A nanobody interface on the bacterial protein CcmA

The starting design is a nanobody modelled against the bacterial cell shape determination protein CcmA, where it lies across strands and neighbouring loops using all three CDRs and part of its framework. All structures here are computed, and every effect on binding is a judgement drawn from a prediction model's assessment of the interface, with nothing measured.

The target sequence is: MADMDTAGVIGRGLFIKGELHGEEDLIIEGRVEGEITLKKHLVIESTGIILADIQTENITIKGEMRGNMSATDKVAIHSEARVVGDIVAPRVVIEDGAKFKGHIEMRVKS

The starting nanobody sequence is: DVQLQASGGGSVQAGGSLRLSCVASQNTYDFLFVGWYRQVPGSQRERVALILNSRPFYAGSVEGRFTISRDNAKNSIYLQMNNLKPEDSAVYYCRAFSDNDYWGQGTQVTVSS

Structure prediction before any mutation:
Amino acid sequence: MADMDTAGVIGRGLFIKGELHGEEDLIIEGRVEGEITLKKHLVIESTGIILADIQTENITIKGEMRGNMSATDKVAIHSEARVVGDIVAPRVVIEDGAKFKGHIEMRVKS
Amino acid sequence: DVQLQASGGGSVQAGGSLRLSCVASQNTYDFLFVGWYRQVPGSQRERVALILNSRPFYAGSVEGRFTISRDNAKNSIYLQMNNLKPEDSAVYYCRAFSDNDYWGQGTQVTVSS
């Protein structure tokens, strides 16, 4: 599995399988499977499909997300999102219309 | 609340150029990212270009022909479109994203053969 230090945009036609590591914000329009470890904001666009465990500061989900999420600040699930998995974060926002199945543990991690 | 005003669209012959402008009601550096998207009838909006972490990211179909930029003093985002093709005809929307997703009203670009 390849480690990639990516910052930027993973475009609609891309399929990445492996471990993504980064220190900057990342926008995903394509498909990612495996594991995502960032330090800032992960934005999953409405076209995005994530089958991965995620660890970062902030996660915004407008697309499909399956896996466990650990955020040090916030997870925001927008109205068009479909999410399956467990969330550990100090704040979780779920917009009206969002589909979520899983457990949420809202706590501050040190 | 944030408002975005897009302008600069119009009709042009293939091979021509246009510059789109988008004026935001606040500094564009206040957003996680800003960009330009386009939509033809019956399709979803697609990314044309955006600025994230001070770096531009382009759709493959426009790379080398379009340039996104911004002017901090004018709270403005620009899209310079060169070597326009009929396939570039669409309504172009500017976007600013932070916790919320903000869109301009759109500006029509029509490229004729």

Numbering is sequential along each chain and follows no antibody scheme. In CDR1, L32 rests on target D25 and H41, and F33 on target I27. In CDR2, L50, L52 and F57 together cover target G8, V9, D25 and I27. CDR3 sets F97 against target V43 and T60, while its R95, D99 and D101 form salt bridges with target E45, K74 and K62, respectively. From the framework, Q44 hydrogen bonds to target R12 and R47 pairs with target E29. Each variant is made from, and compared with, the best design so far, called the working design.

The change N53->E, in CDR2, is predicted to be neutral. The asparagine only grazes target E24 and D25, whereas glutamate lies against both and hydrogen bonds to the backbone of D25. It also brings a negative charge beside two acidic side chains, which may cancel the benefit of the closer fit. The working design is unchanged.

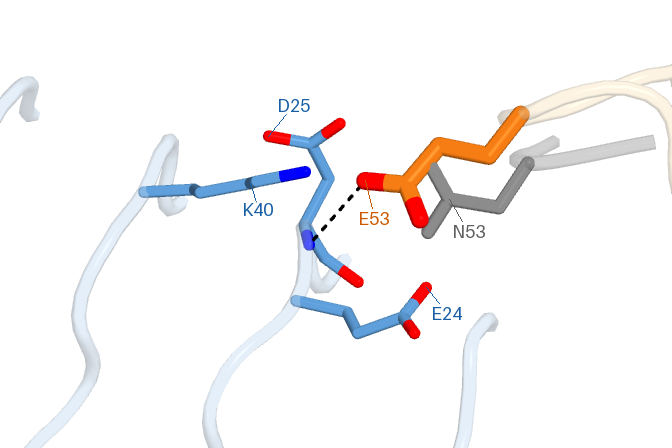
Binder N53->E is shown with the old side chain in gray, the new one in orange, and target E24, D25 and K40 in blue. Here and below, any dashes link polar atoms that lie close in one sampled model; the discussion ignores those that don't recur across predictions.

Combining L50->I, L52->A and F57->V in CDR2 is strongly disfavored by the calculation. Binder I50 loosens its hold on target V9 and I27, A52 has no stable partner, and V57 keeps target V9 but loses G8. Binder R47 now reaches target V9, yet the overall thinning of nonpolar contact probably outweighs that. No single change can be blamed, and none is kept.

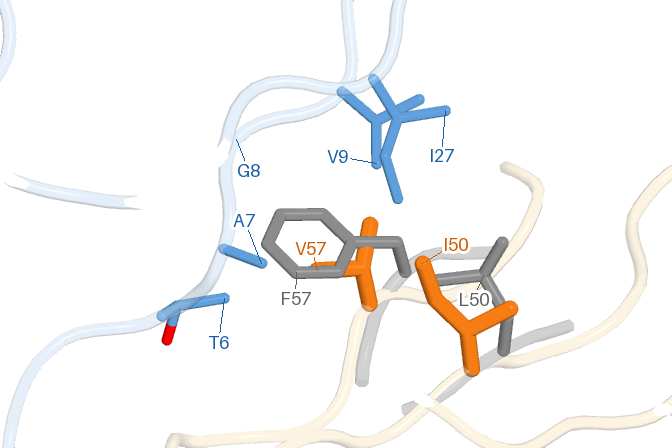
Binder F57->V and L50->I appear with target T6 to V9 and I27.

With F57->N alone, the nanobody is more likely to bind, by the model. The ring lay over target G8 and V9, and the smaller amide lies against A7 and V9. Binder R47 gains target V9, and binder N53 meets target E24 and bonds to the D25 backbone, while binder L50 and L52 ease away from target I27 and D25, respectively. A small polar residue may suit the exposed backbone of this loop and let its neighbours resettle. This variant becomes the working design.

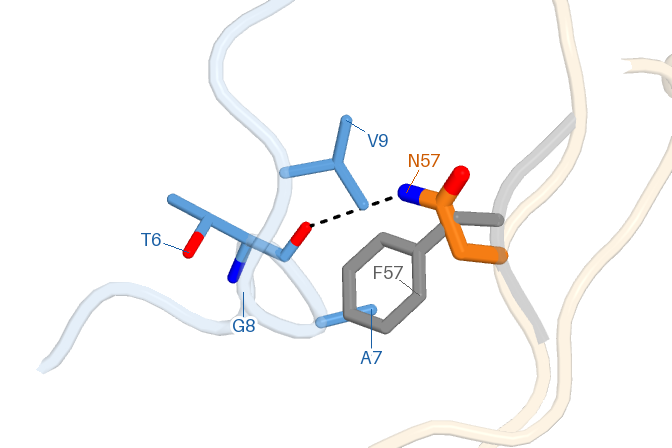
Binder F57->N is drawn beside target T6, A7, G8 and V9.

In CDR3, D99->G is predicted to be beneficial. It gives up the salt bridge to target K74, leaving a glycine that only brushes target H41, T60 and H78. These contacts do not explain the gain, although glycine may allow a more comfortable loop conformation. The change is carried forward.

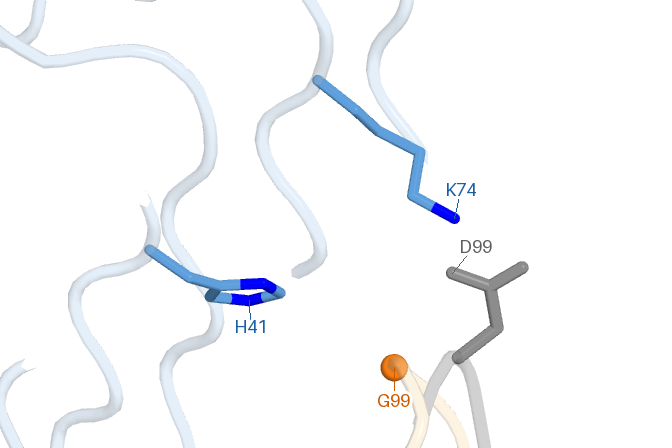
The close-up shows binder D99->G with target H41 and K74.

The calculation disfavors R55->L in CDR2. Arginine forms a salt bridge with target E24 and a hydrogen bond to the backbone of target T6. Leucine's side chain can do neither and merely skims target A7, so the loss of these polar links is the likely cost. R55 stays.

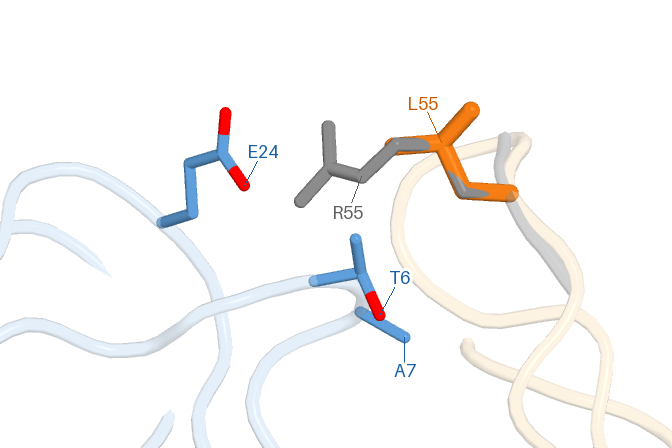
Binder R55->L is shown with target T6, A7 and E24.

A variant carrying L52->M, R55->L and P56->G in CDR2 is much less likely to bind, by the model. Methionine adds target A7 and D25 to the G8 and I27 that leucine covered, and binder position 56 has no lasting contact before or after. Binder L55 rests on target T6 without arginine's polar bonds, and binder N53 loses target E24 and the D25 backbone. The missing polar links plausibly contribute, but the effects are entangled, and the variant is set aside.

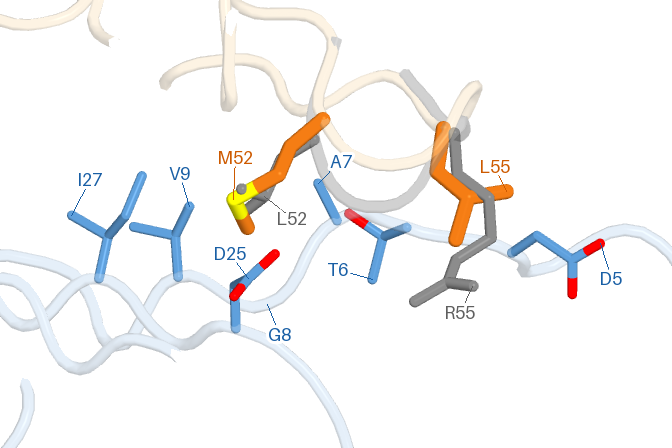
Binder L52->M and R55->L are drawn with target D5 to V9, D25 and I27.

On its own, L52->M is predicted to be deleterious. The methionine keeps target G8 and I27 and adds D25, so the contacts offer no clear reason for the decline. Ordering a more flexible side chain may cost more than the added contact returns in this version of the loop. The working design keeps leucine.

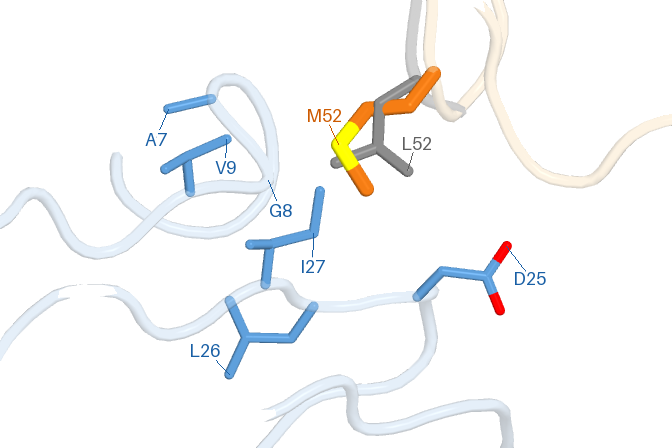
Binder L52->M appears with target A7 to V9 and D25 to I27.

Making L50->V in CDR2 together with F97->Y and D101->E in CDR3 is disfavored by the calculation. Binder position 50, already only lightly against target V9 and I27, retains just a faint touch on V9. Binder Y97 trades packing against target V43 and T60 for hydrogen bonds to T60 and H78, E101 preserves the bridge to target K62, and binder L52 regains target D25. Lost nonpolar contact is a possible cause, and the three changes are dropped.

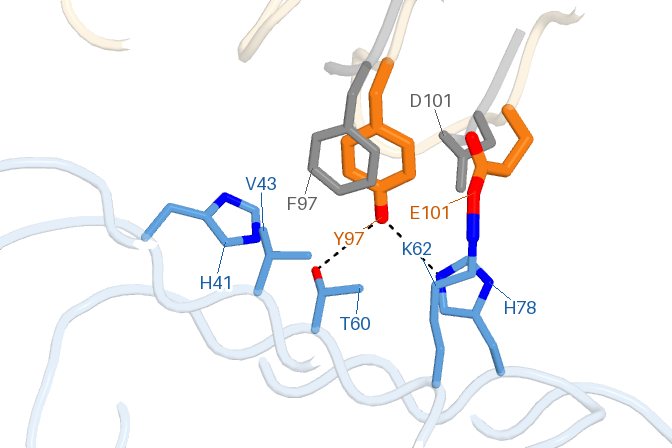
The close-up shows binder F97->Y and D101->E with target H41, V43, T60, K62 and H78.

The set F33->Y, N57->K and R95->K, one in each CDR, is predicted to be strongly deleterious. Binder Y33 stays on target I27 and adds a hydrogen bond to E45, while K57 stays on target V9 and reaches the M4 backbone. Binder K95, like arginine, pairs with target E45 close to the positive K62. However, binder D101 now sits near the acidic target E45 and E80, and binder N53 loses its bond to the target D25 backbone. These indirect costs may outweigh the new bonds, and the set is not adopted.

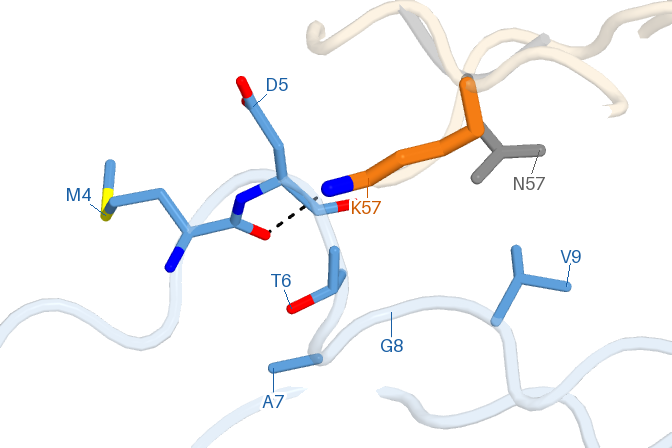
Binder N57->K is drawn with the target stretch from M4 to V9.

The calculation is indifferent to S98->N in CDR3. Neither serine nor asparagine makes a persistent contact with the target, which fits the lack of effect. Serine is retained.

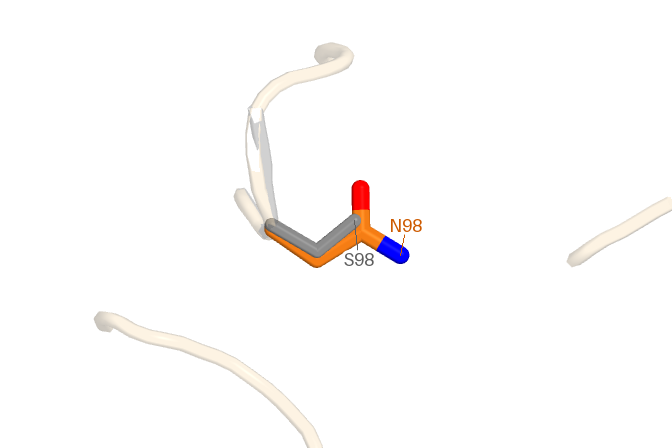
Binder S98->N is shown with no target residue near enough to be drawn.

Together, the CDR2 changes L52->M, S54->G and P56->G are favored by the calculation. Binder M52 extends from target G8 and I27 to A7 and D25, and G56 forms a backbone-to-backbone hydrogen bond with target A7, where proline had no regular contact. Binder position 54 stays off the target. Nearby, binder L50 settles on target V9 and R55 on target D5, while binder N53 exchanges its hold on target E24 and the D25 backbone for a bond to the D25 side chain. Since methionine alone is disfavored, the glycines may let the loop reshape to accommodate it. The earlier variant with M52 and G56 lacked both R55 and G54, so either could account for the difference. All three changes enter the working design.

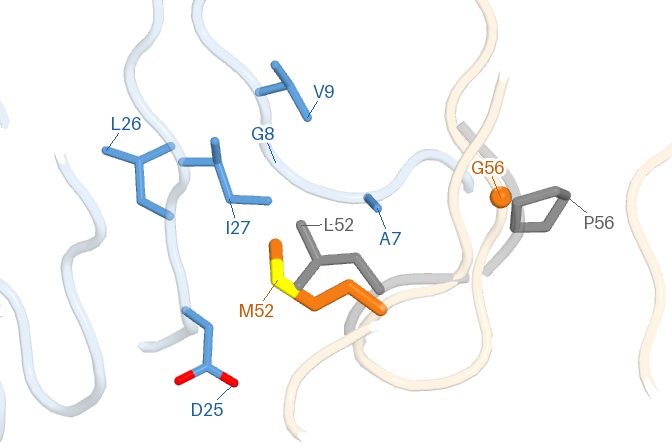
Binder L52->M and P56->G appear with target A7 to V9 and D25 to I27.

In CDR1, L32->Y makes the nanobody far less likely to bind, by the model. Leucine lies against both target D25 and H41, whereas tyrosine contacts and hydrogen bonds to H41 but leaves D25. Binder N53 also shifts against target E24 and D25. The long, rigid ring probably fits this site poorly despite its new bond, and L32 is kept.

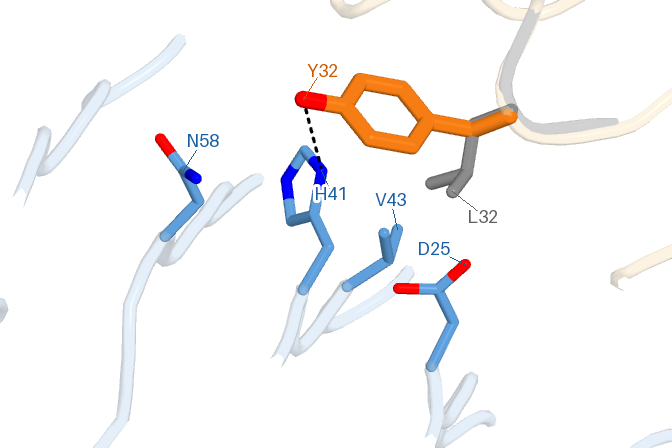
The close-up shows binder L32->Y with target D25, H41, V43 and N58.

The CDR2 change N57->V is predicted to be deleterious. In the working design, the asparagine now lies along target T6, A7 and V9 and hydrogen bonds to the A7 backbone. Valine's side chain cannot form that bond and only grazes A7 and V9. Binder L50 and M52 also slip from target V9 and A7, respectively, suggesting that asparagine helps seat the whole loop. It remains in place.

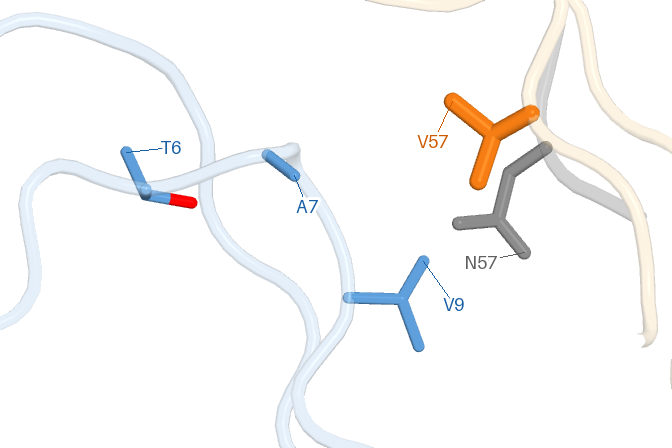
Binder N57->V is drawn beside target T6, A7 and V9.

The change L50->Y in CDR2 is strongly disfavored by the calculation. Leucine rests on target V9, but the model cannot place the tyrosine variant reliably, so no new contacts can be described. The site may have too little room for a large polar ring. The change is rejected.

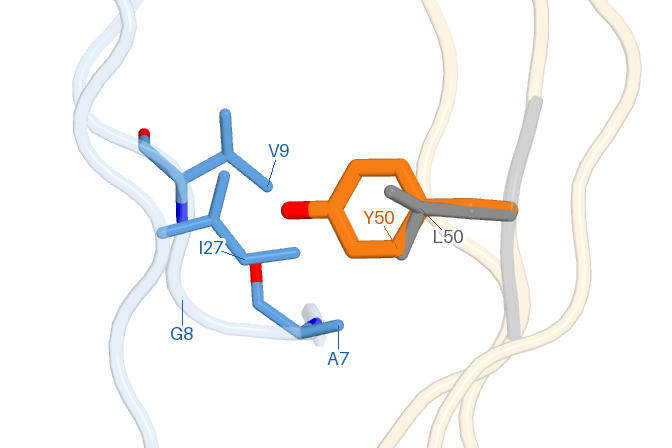
Binder L50->Y is shown with target A7, G8, V9 and I27, the variant being laid onto the working design's pose.

With N57->Y, the design is much less likely to bind, by the model. The ring covers target G8 and V9, as the original phenylalanine did, and gives up T6, A7 and the backbone hydrogen bond. Binder M52 loses target A7 and binder R55 loses target T6, as though the bulk holds the two loops apart. The working design retains N57.

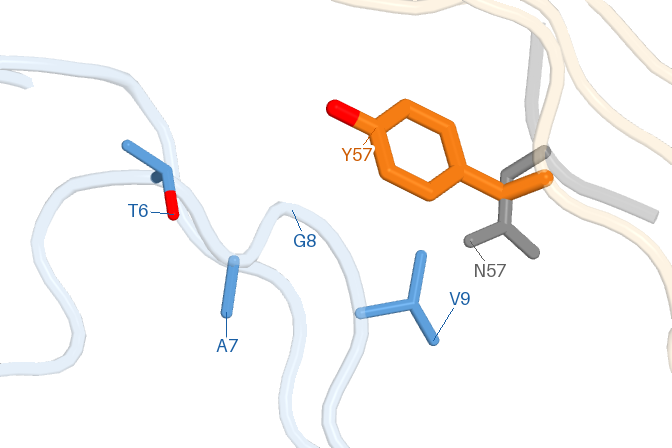
Binder N57->Y appears with target T6, A7, G8 and V9.

Reversing a CDR2 charge with R55->E is predicted to be highly deleterious. Arginine runs along target D5, T6 and A7 and pairs with E24, while glutamate holds no stable contact, plausibly because the acidic D5 and E24 repel it. The bonds from binder G56 to target A7 and binder N53 to target D25 also disappear, as does the contact of binder L50 with target V9. Arginine is kept.

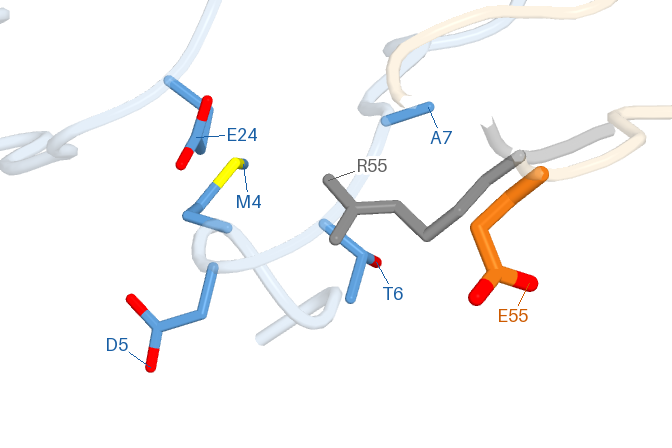
The close-up shows binder R55->E with target M4 to A7 and E24.

In CDR3, F97->Y alone is disfavored by the calculation. Packing against target V43 and T60 gives way to a hydrogen bond with T60, and the backbone of binder G99 loses a bond to target H78 that is present in the working design. Satisfying the hydroxyl may draw the ring off its nonpolar seat, which would also fit the earlier variant containing Y97. Phenylalanine stays.

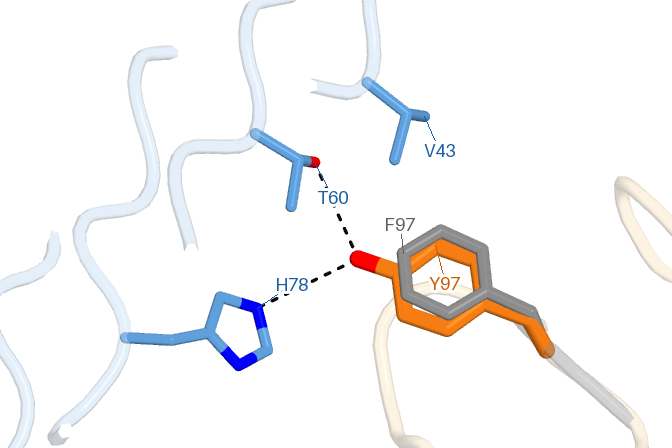
Binder F97->Y is drawn with target V43, T60 and H78.

The best design overall carries L52->M, S54->G, P56->G, F57->N and D99->G. Its interface is confidently predicted, and it is far more likely to bind than the starting design, by the model.

Its sequence is: DVQLQASGGGSVQAGGSLRLSCVASQNTYDFLFVGWYRQVPGSQRERVALIMNGRGNYAGSVEGRFTISRDNAKNSIYLQMNNLKPEDSAVYYCRAFSGNDYWGQGTQVTVSS

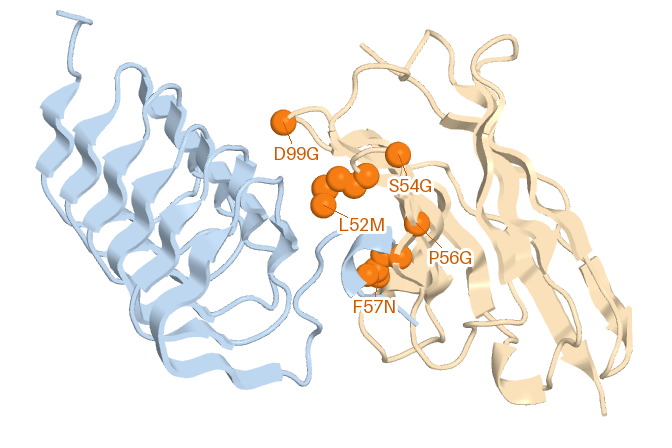
The whole final complex is shown with the target in pale blue, the binder in pale orange and the side chains that differ from the start as orange spheres.

The predictions favor a binder whose CDR2 lies closely along target D5 to V9. This calls for arginine at binder position 55 to pair with target E24, and a small polar asparagine at 57 to bond to the target A7 backbone. Methionine at binder 52 is favored only in company with glycines at 54 and 56. Nonpolar contact is carried by binder L32 on target D25 and H41, F33 on target I27, L50 on target V9, and F97 on target V43 and T60. Binder R47, R95 and D101 retain salt bridges to target E29, E45 and K62, though their separate worth is untested, and glycine is preferred to aspartate at binder 99. The predictions argue against tyrosine at binder 32, 50, 57 or 97, valine at 57, leucine or glutamate at 55, and thinning the CDR2 side chains together. At binder 32 and 97, a new hydrogen bond is not expected to help when it displaces existing packing.